Biochemist: How does a binder grip a surface where lysines and arginines crowd around exposed hydrophobic side chains? That is the problem on 50S ribosomal protein L7ae from a Clostridiaceae bacterium.

Target: MTAKHNKERPVEAEMTPKRVLSFIGLAAKAGKIVAGFDGVSMSIGQKTVKLVIIARDTSPGTAKKIESLCNNEHVPVYRFFEKDAIGDALGKSPKAIVAVTDDNFSKEIANKLDRLIRTMAE

Starting minibinder: DEEVRERFRRIRESDDEEYRKDALIILAREMLEEGRADEFLAKFADLLEDFSEDLFDRFVERYREHEGDDGRLSSAELLEIFIEVVEE

Modelled complex:
Amino acid sequence: MTAKHNKERPVEAEMTPKRVLSFIGLAAKAGKIVAGFDGVSMSIGQKTVKLVIIARDTSPGTAKKIESLCNNEHVPVYRFFEKDAIGDALGKSPKAIVAVTDDNFSKEIANKLDRLIRTMAE
Amino acid sequence: DEEVRERFRRIRESDDEEYRKDALIILAREMLEEGRADEFLAKFADLLEDFSEDLFDRFVERYREHEGDDGRLSSAELLEIFIEVVEE
Repeated sequence: MTAKHNKERPVEAEMTPKRVLSFIGLAAKAGKIVAGFDGVSMSIGQKTVKLVIIARDTSPGTAKKIESLCNNEHVPVYRFFEKDAIGDALGKSPKAIVAVTDDNFSKEIANKLDRLIRTMAE
Repeated sequence: DEEVRERFRRIRESDDEEYRKDALIILAREMLEEGRADEFLAKFADLLEDFSEDLFDRFVERYREHEGDDGRLSSAELLEIFIEVVEE
């Protein structure tokens, strides 16, 4: 077997939870993130939200409320990360829910999450 | 838009680190001057991890030193910091 038969890109950096969380932290520093149930709920109602992430350890009742709001406004929702991980990425206490309010950041976060989810399903 | 993505892809594929840094800085400055800092940060800042894990960590450390209004920075300010870190 020779290296010339490798058709896949050998240097594609692996998408990891840490990498996605770091990118979310950058979006937060740029003012493109809203965190917490009350803030996210308000922002969905104001139609400024482009994407929502609900921590996997969020209570079912809270998760269903946010999912319902997002479905009504056609906002994509991801169930990913834990509250502690999201909080650490934002430099804040644990957060059950975060919203992305910028089109460019939301598209890239969705792309990264989709890649991450695909890798973990293997 | 597509031209910018192709330029970045060529930068990423080069194995000459000094060329990659120089070309990345040029692209970043062009997009900053064009008022496209949000787009640059969203699309390309994460790719610092493809150059060096240390470089992205330095970028994070550096912008955390800037308190800004309510602990936030404009995208233009963040891109200026990005350029400074890459230039080091």

Structural biologist: It has to accommodate both charge and grease. All structures and outcomes here come from computation, with no experimental measurement. Each variant is built on and compared with the best design so far, the reference.

Biochemist: What does Val60Leu do in the binder's fourth helix?

Structural biologist: Val60 has no lasting target contact. The modelled interaction gets weaker. Leu60 grazes target Ser22 while binder Phe56 loses its packing there, so the longer side chain may crowd its neighbor.

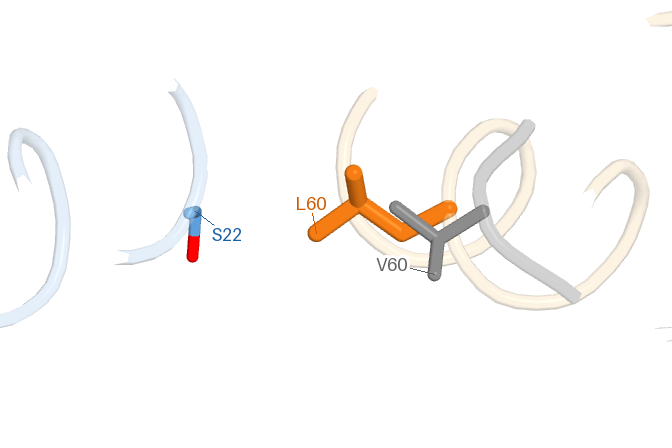
Val60Leu near target Ser22, with the old side chain gray, the new one orange and target residues blue. Dashes in these pictures mark polar contacts in a single prediction; the text follows the consensus of the predictions, so the two can differ.

Biochemist: And Leu47Glu with Glu53Asp?

Structural biologist: Leu47, in the third helix, brushes target Arg19; Glu53, in the fourth, has no regular partner. The modelled interface is essentially unchanged. Neither new carboxylate engages the target, so we keep the reference.

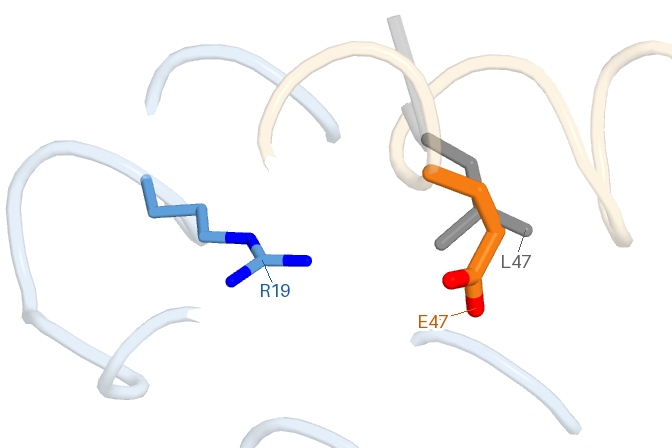
Leu47Glu near target Arg19.

Biochemist: What about Leu47Asp with Leu78Val?

Structural biologist: Besides Leu47's light touch on Arg19, this alters Leu78, which reaches from the fifth helix to target Leu26, Lys29 and Ala30. The modelled interface deteriorates sharply. No reliable binding arrangement emerges, so I cannot describe new contacts or divide the blame.

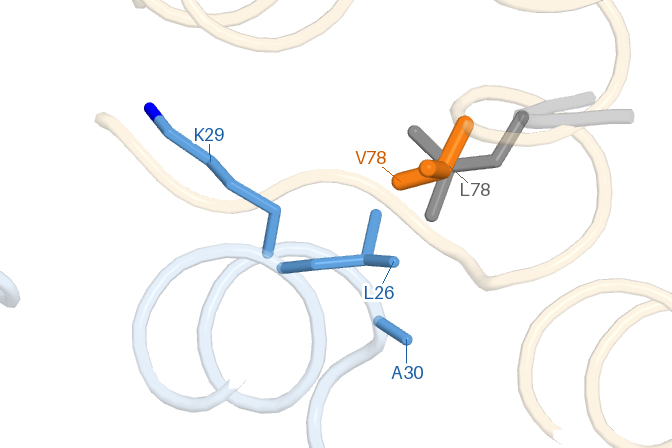
Leu78Val with target Leu26, Lys29 and Ala30.

Biochemist: How does Lys43Trp with Glu67Tyr fare?

Structural biologist: Lys43, in the third helix, lies against target Glu108, and loop residue Glu67 skims target Lys29. The modelled interaction gets much weaker. Neither aromatic finds a partner, the binder shifts, and its Asp46 loses a salt bridge to target Arg19. Either change could be responsible.

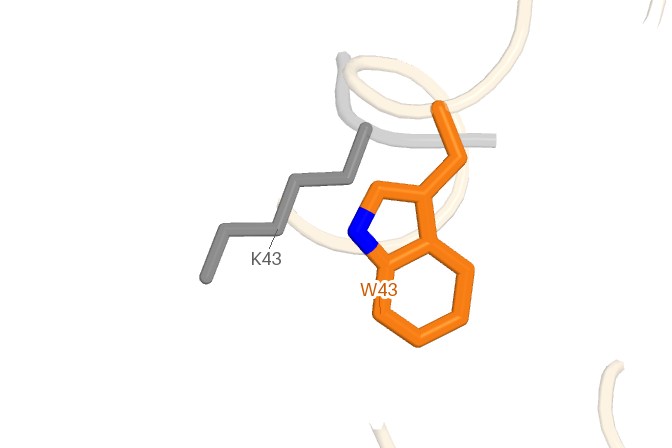
Lys43Trp, with the old binder laid onto the new pose.

Biochemist: What happens with Ser74Pro?

Structural biologist: Ser74 sits in the loop before the fifth helix, without sustained target contact. The modelled interface improves greatly, making this the reference. Pro74 also stays clear, but target Leu26 now meets binder Phe56 instead of Leu78. Proline restricts the backbone and may steady the loop, though the contacts alone don't explain the gain.

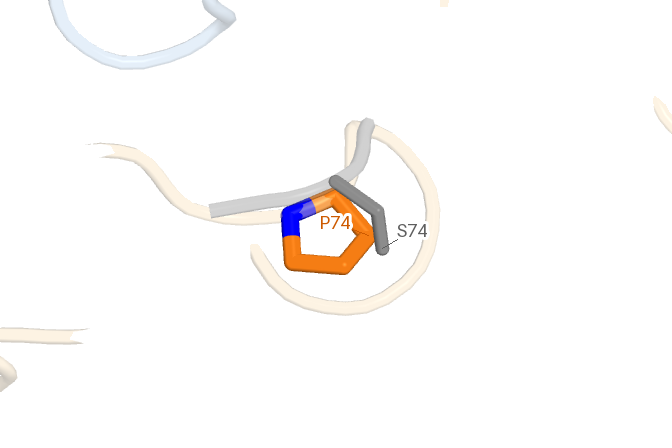
Ser74Pro, with no target residue close enough to draw.

Biochemist: And Leu32Ile with Leu78Ile?

Structural biologist: Leu32, in the second helix, is off the interface; Leu78 now rests on target Lys29 and Ala30. The modelled interaction weakens. Ile32 stays away and Ile78 keeps those partners. Binder Glu49 gains a salt bridge to target Arg19, but binder Phe56 leaves target Leu26. Branching nearer the backbone may disturb helix packing at either position.

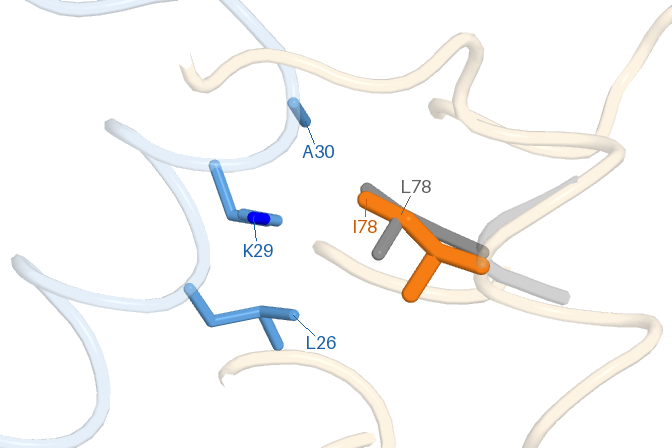
Leu78Ile with target Leu26, Lys29 and Ala30.

Biochemist: What comes of Asp46Glu with Asp50Leu?

Structural biologist: Both sit in the third helix and form salt bridges with target Arg19. Asp46 also meets target Phe23 and Lys112, while Asp50 hydrogen-bonds to target Ala13's backbone. The modelled interface deteriorates severely. Glu46 ends up near the like charge of target Glu108, and Leu50 has no partner. Dismantling the charge pairing is a plausible cause.

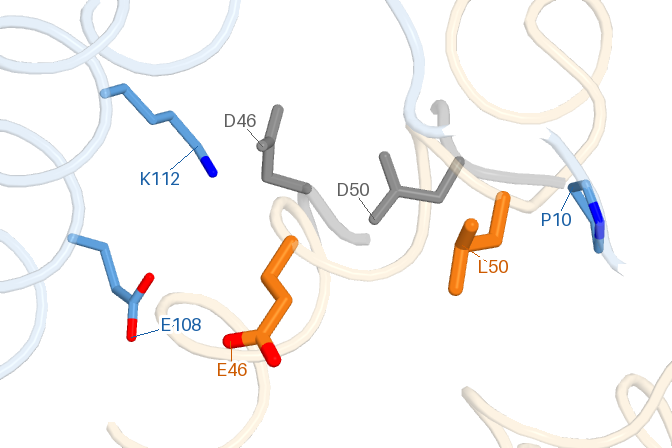
Asp46Glu and Asp50Leu near target Pro10, Glu108 and Lys112, with the old binder laid onto the new pose.

Biochemist: How about Glu13Asp with Phe59Leu?

Structural biologist: Glu13, in the first helix, just reaches target Pro10; Phe59, in the fourth, presses against target Leu26. The modelled interaction becomes far weaker. Neither replacement holds a contact, and binder Phe56 also loses Leu26. I suspect the missing aromatic ring, although the changes aren't separated.

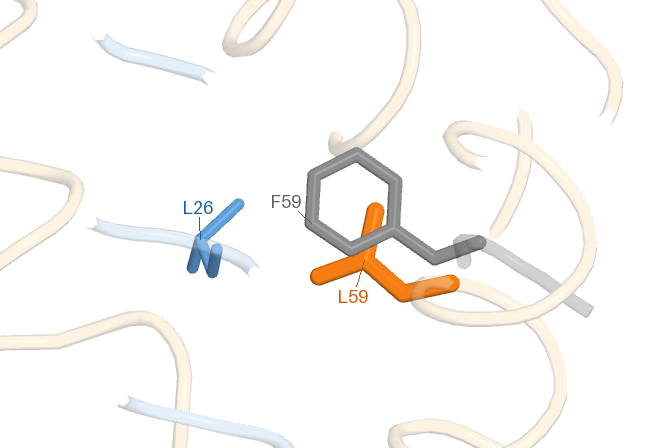
Phe59Leu near target Leu26.

Biochemist: And Asp46Glu with Glu67Arg?

Structural biologist: Asp46 contacts target Arg19, Phe23 and Lys112, while Glu67 grazes target Lys29. There is a large deterioration in the modelled interface. Glu46 keeps the salt bridges but loses the close packing, and Arg67 still grazes Lys29. Glutamate may be too long here, or arginine unwelcome beside lysine.

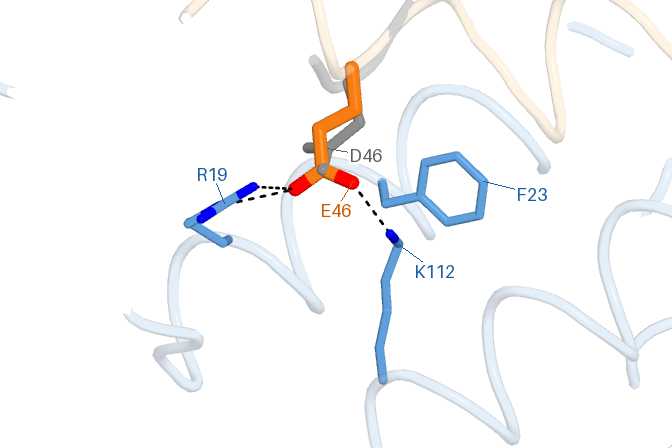
Asp46Glu with target Arg19, Phe23 and Lys112.

Biochemist: What does Leu78Val do alone?

Structural biologist: Leu78 sits against target Lys29 and Ala30. The modelled interaction gets weaker. Val78 only brushes target Leu26 and Lys29, and binder Phe56 loses Leu26. Valine probably lacks the reach and shape to fill this space.

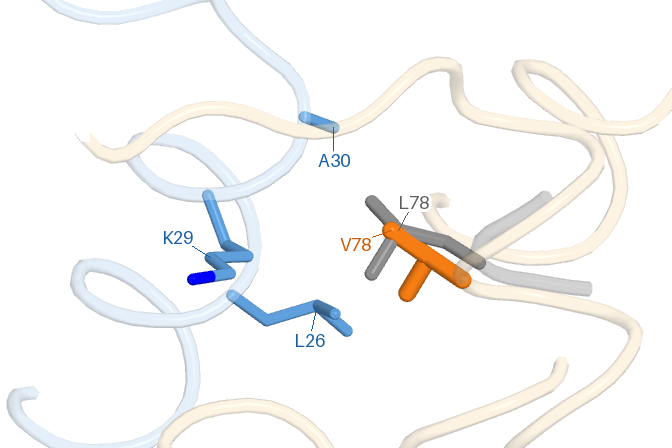
Leu78Val with target Leu26, Lys29 and Ala30.

Biochemist: What about Ala42Pro with Arg72Thr?

Structural biologist: Ala42, in the third helix, touches target Asn104 and Phe105; loop residue Arg72 touches target Gly31. The modelled interface improves, and both changes enter the reference. Pro42 keeps alanine's partners, and Thr72 adds target Lys29. Binder Leu41 and Ala45 now reach target Phe105 and Phe23, respectively. That extra hydrophobic packing may outweigh binder Asp46 losing its Arg19 salt bridge and approaching target Glu108, but neither change can be credited individually.

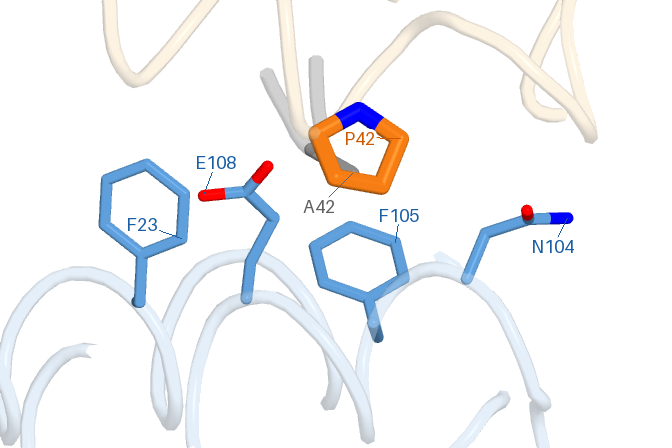
Ala42Pro with target Phe23, Asn104, Phe105 and Glu108.

Biochemist: And Glu53Gln?

Structural biologist: In this reference, Glu53 forms a salt bridge with target Lys18. The modelled interaction stays about the same, so glutamate remains. Gln53 makes no lasting contact, suggesting that the bridge contributes little, perhaps because water competes for it.

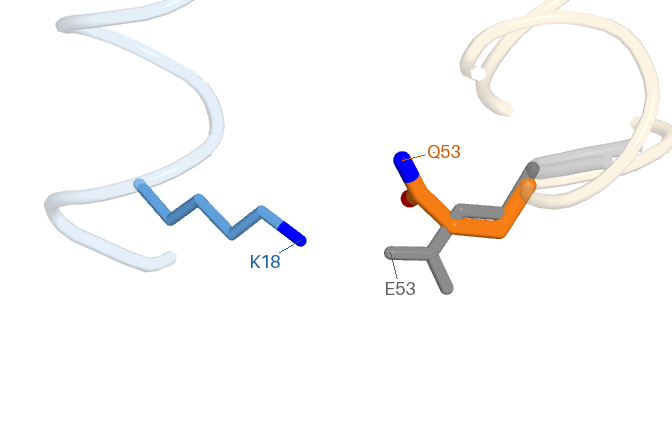
Glu53Gln near target Lys18.

Biochemist: What follows from Tyr63Ile with Arg64Val?

Structural biologist: Both are in the fourth helix, where Tyr63 covers target Leu26 and Lys29 and Arg64 has no regular partner. The modelled interface deteriorates. Ile63 keeps those contacts and adds a backbone hydrogen bond to Lys29, which Val64 grazes. The contacts don't explain the loss, though both replacements branch near the backbone, which can strain a helix.

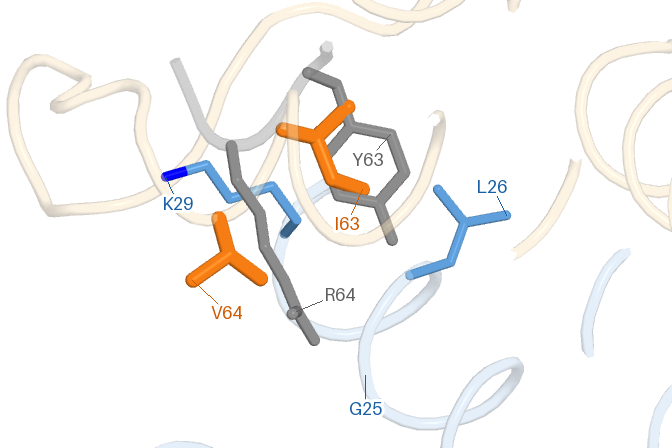
Tyr63Ile and Arg64Val with target Gly25, Leu26 and Lys29.

Biochemist: How does Asp15Leu turn out?

Structural biologist: Asp15 lies in a loop, free of the target. The modelled interface holds level, and the change isn't kept. Leu15 settles against target Glu8, Arg9 and Pro10, but this peripheral stretch may be too mobile to offer much.

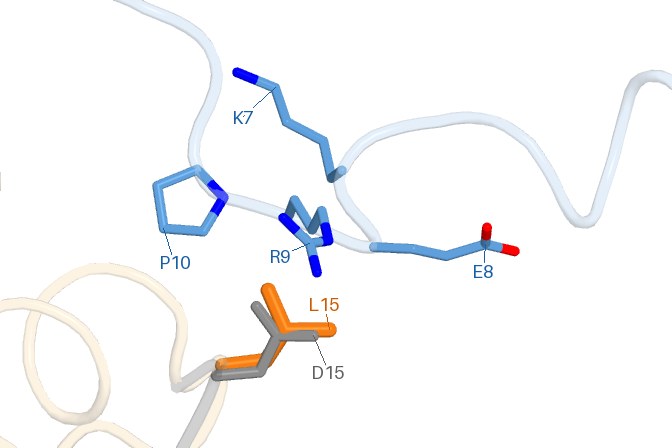
Asp15Leu with target Lys7, Glu8, Arg9 and Pro10.

Biochemist: And His66Ile?

Structural biologist: This loop histidine hydrogen-bonds to target Lys29 through its backbone. The modelled interaction is much as before, so the reference stands. Ile66 keeps the bond, while the binder's Tyr63 and Glu67 backbones engage Lys29 in place of Gly71. Main-chain bonding probably makes this position tolerant.

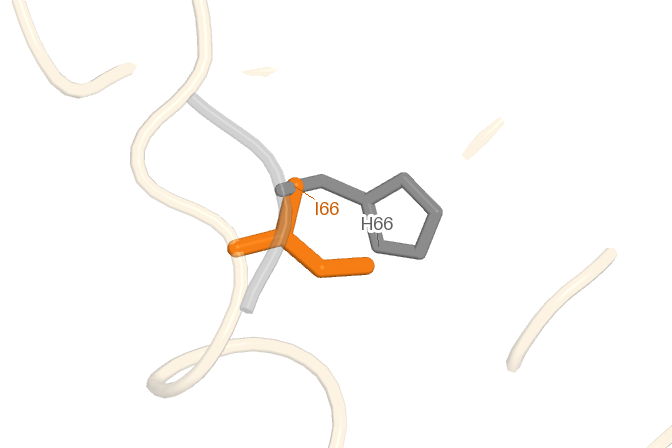
His66Ile, with no target residue close enough to draw.

Biochemist: What about Glu53Gln with Phe59Met?

Structural biologist: Glu53 pairs with target Lys18, and Phe59 leans on target Leu26. The modelled interaction weakens greatly. Gln53 skims target Arg19, and Met59 loses Leu26. Since Glu53Gln alone is neutral, Phe59Met is the likely cause. Like leucine, methionine apparently cannot replace the broad, rigid ring.

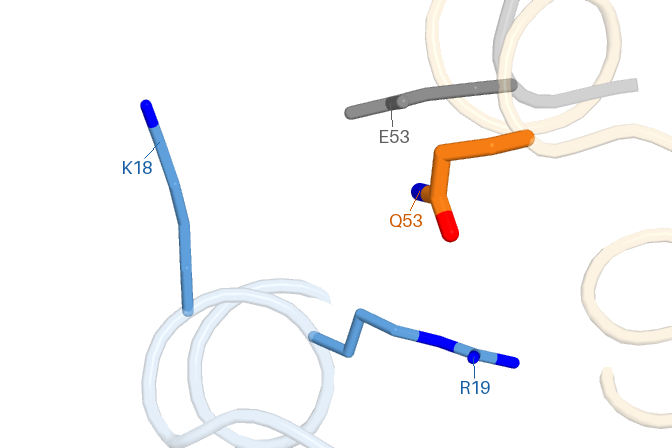
Glu53Gln with target Lys18 and Arg19.

Biochemist: And Glu39Arg with Leu78Phe?

Structural biologist: Glu39, in the third helix, lightly touches target Asn104; Leu78 contacts target Lys29 and Ala30. The modelled interface deteriorates. Arg39 remains marginal, while Phe78 additionally reaches target Leu26 and binder Phe59 loses it. The new ring may displace a more useful one, although the added positive charge could also matter.

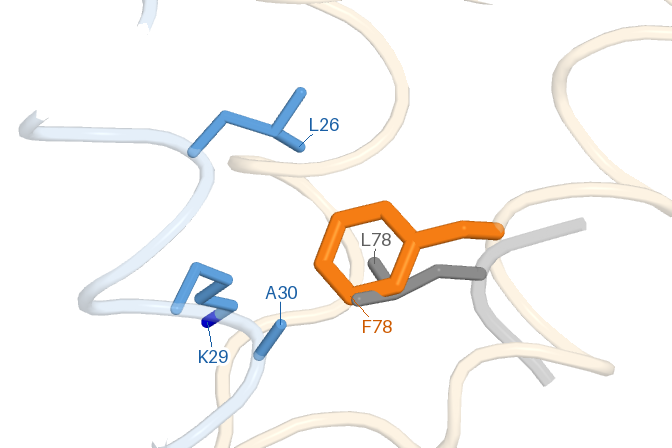
Leu78Phe with target Leu26, Lys29 and Ala30.

Biochemist: What does Asp46Ser with Glu49Leu do?

Structural biologist: Asp46 touches target Phe23 and pairs with Lys112, but sits near the target's negative Glu108. Glu49, a helical turn away, pairs with target Arg19. The modelled interaction gets stronger, and this becomes the reference. Ser46 hydrogen-bonds to Glu108 and Lys112, plausibly relieving repulsion, while Leu49 lies along Arg19. Binder Glu53 now bridges to Arg19, and binder Asp50 switches from it to target Arg115. The credit belongs to the pair of changes.

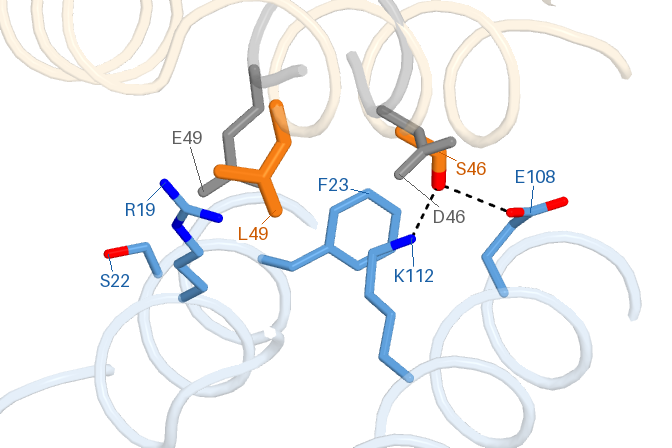
Asp46Ser and Glu49Leu with target Arg19, Ser22, Phe23, Glu108 and Lys112.

Biochemist: Which design is best overall?

Structural biologist: That one, carrying Ala42Pro, Asp46Ser, Glu49Leu, Arg72Thr and Ser74Pro. Its modelled interaction is far stronger than the starting design's, and the interface is confidently predicted.

Final binder: DEEVRERFRRIRESDDEEYRKDALIILAREMLEEGRADEFLPKFASLLLDFSEDLFDRFVERYREHEGDDGTLPSAELLEIFIEVVEE

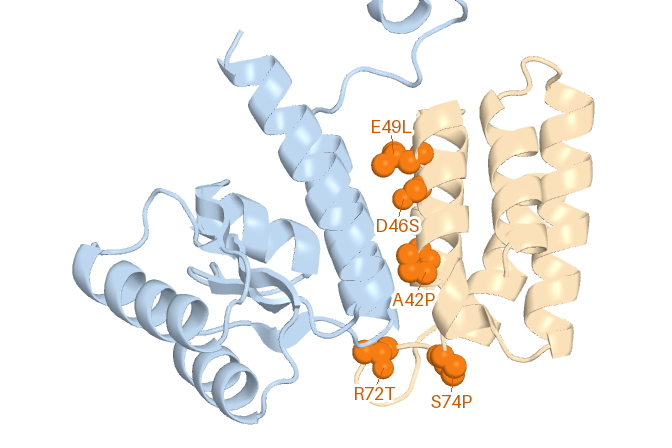
The final complex, with the target pale blue, the binder pale orange and side chains that differ from the start as orange spheres.

Biochemist: So what does this target want from a binder?

Structural biologist: The predictions favor a well-fitted hydrophobic center. Binder aromatics Phe56, Phe59 and Tyr63, together with Leu78, cover target Ser22, Phe23, Leu26, Lys29 and Ala30. Nonpolar Leu41, Pro42 and Ala45 meet target Phe105 and Phe23. The binder's loop holds target Lys29 through backbone hydrogen bonds, with proline favored at 74.

Around that center, the best model has a small, neutral hydrogen-bonding residue at binder position 46, between target Glu108 and Lys112, and leucine at 49 against target Arg19. Binder carboxylates at 38, 50, 53 and 57 face basic target residues, and binder Lys43 pairs with Glu108. Not every salt bridge is needed, and extra peripheral contact brings no predicted gain.

The predictions discourage leucine at binder position 60, giving up the ring at 59, and replacing Leu78 with valine. Isoleucine or phenylalanine at 78 and glutamate at 46 also look unfavorable, though they appear only alongside other changes.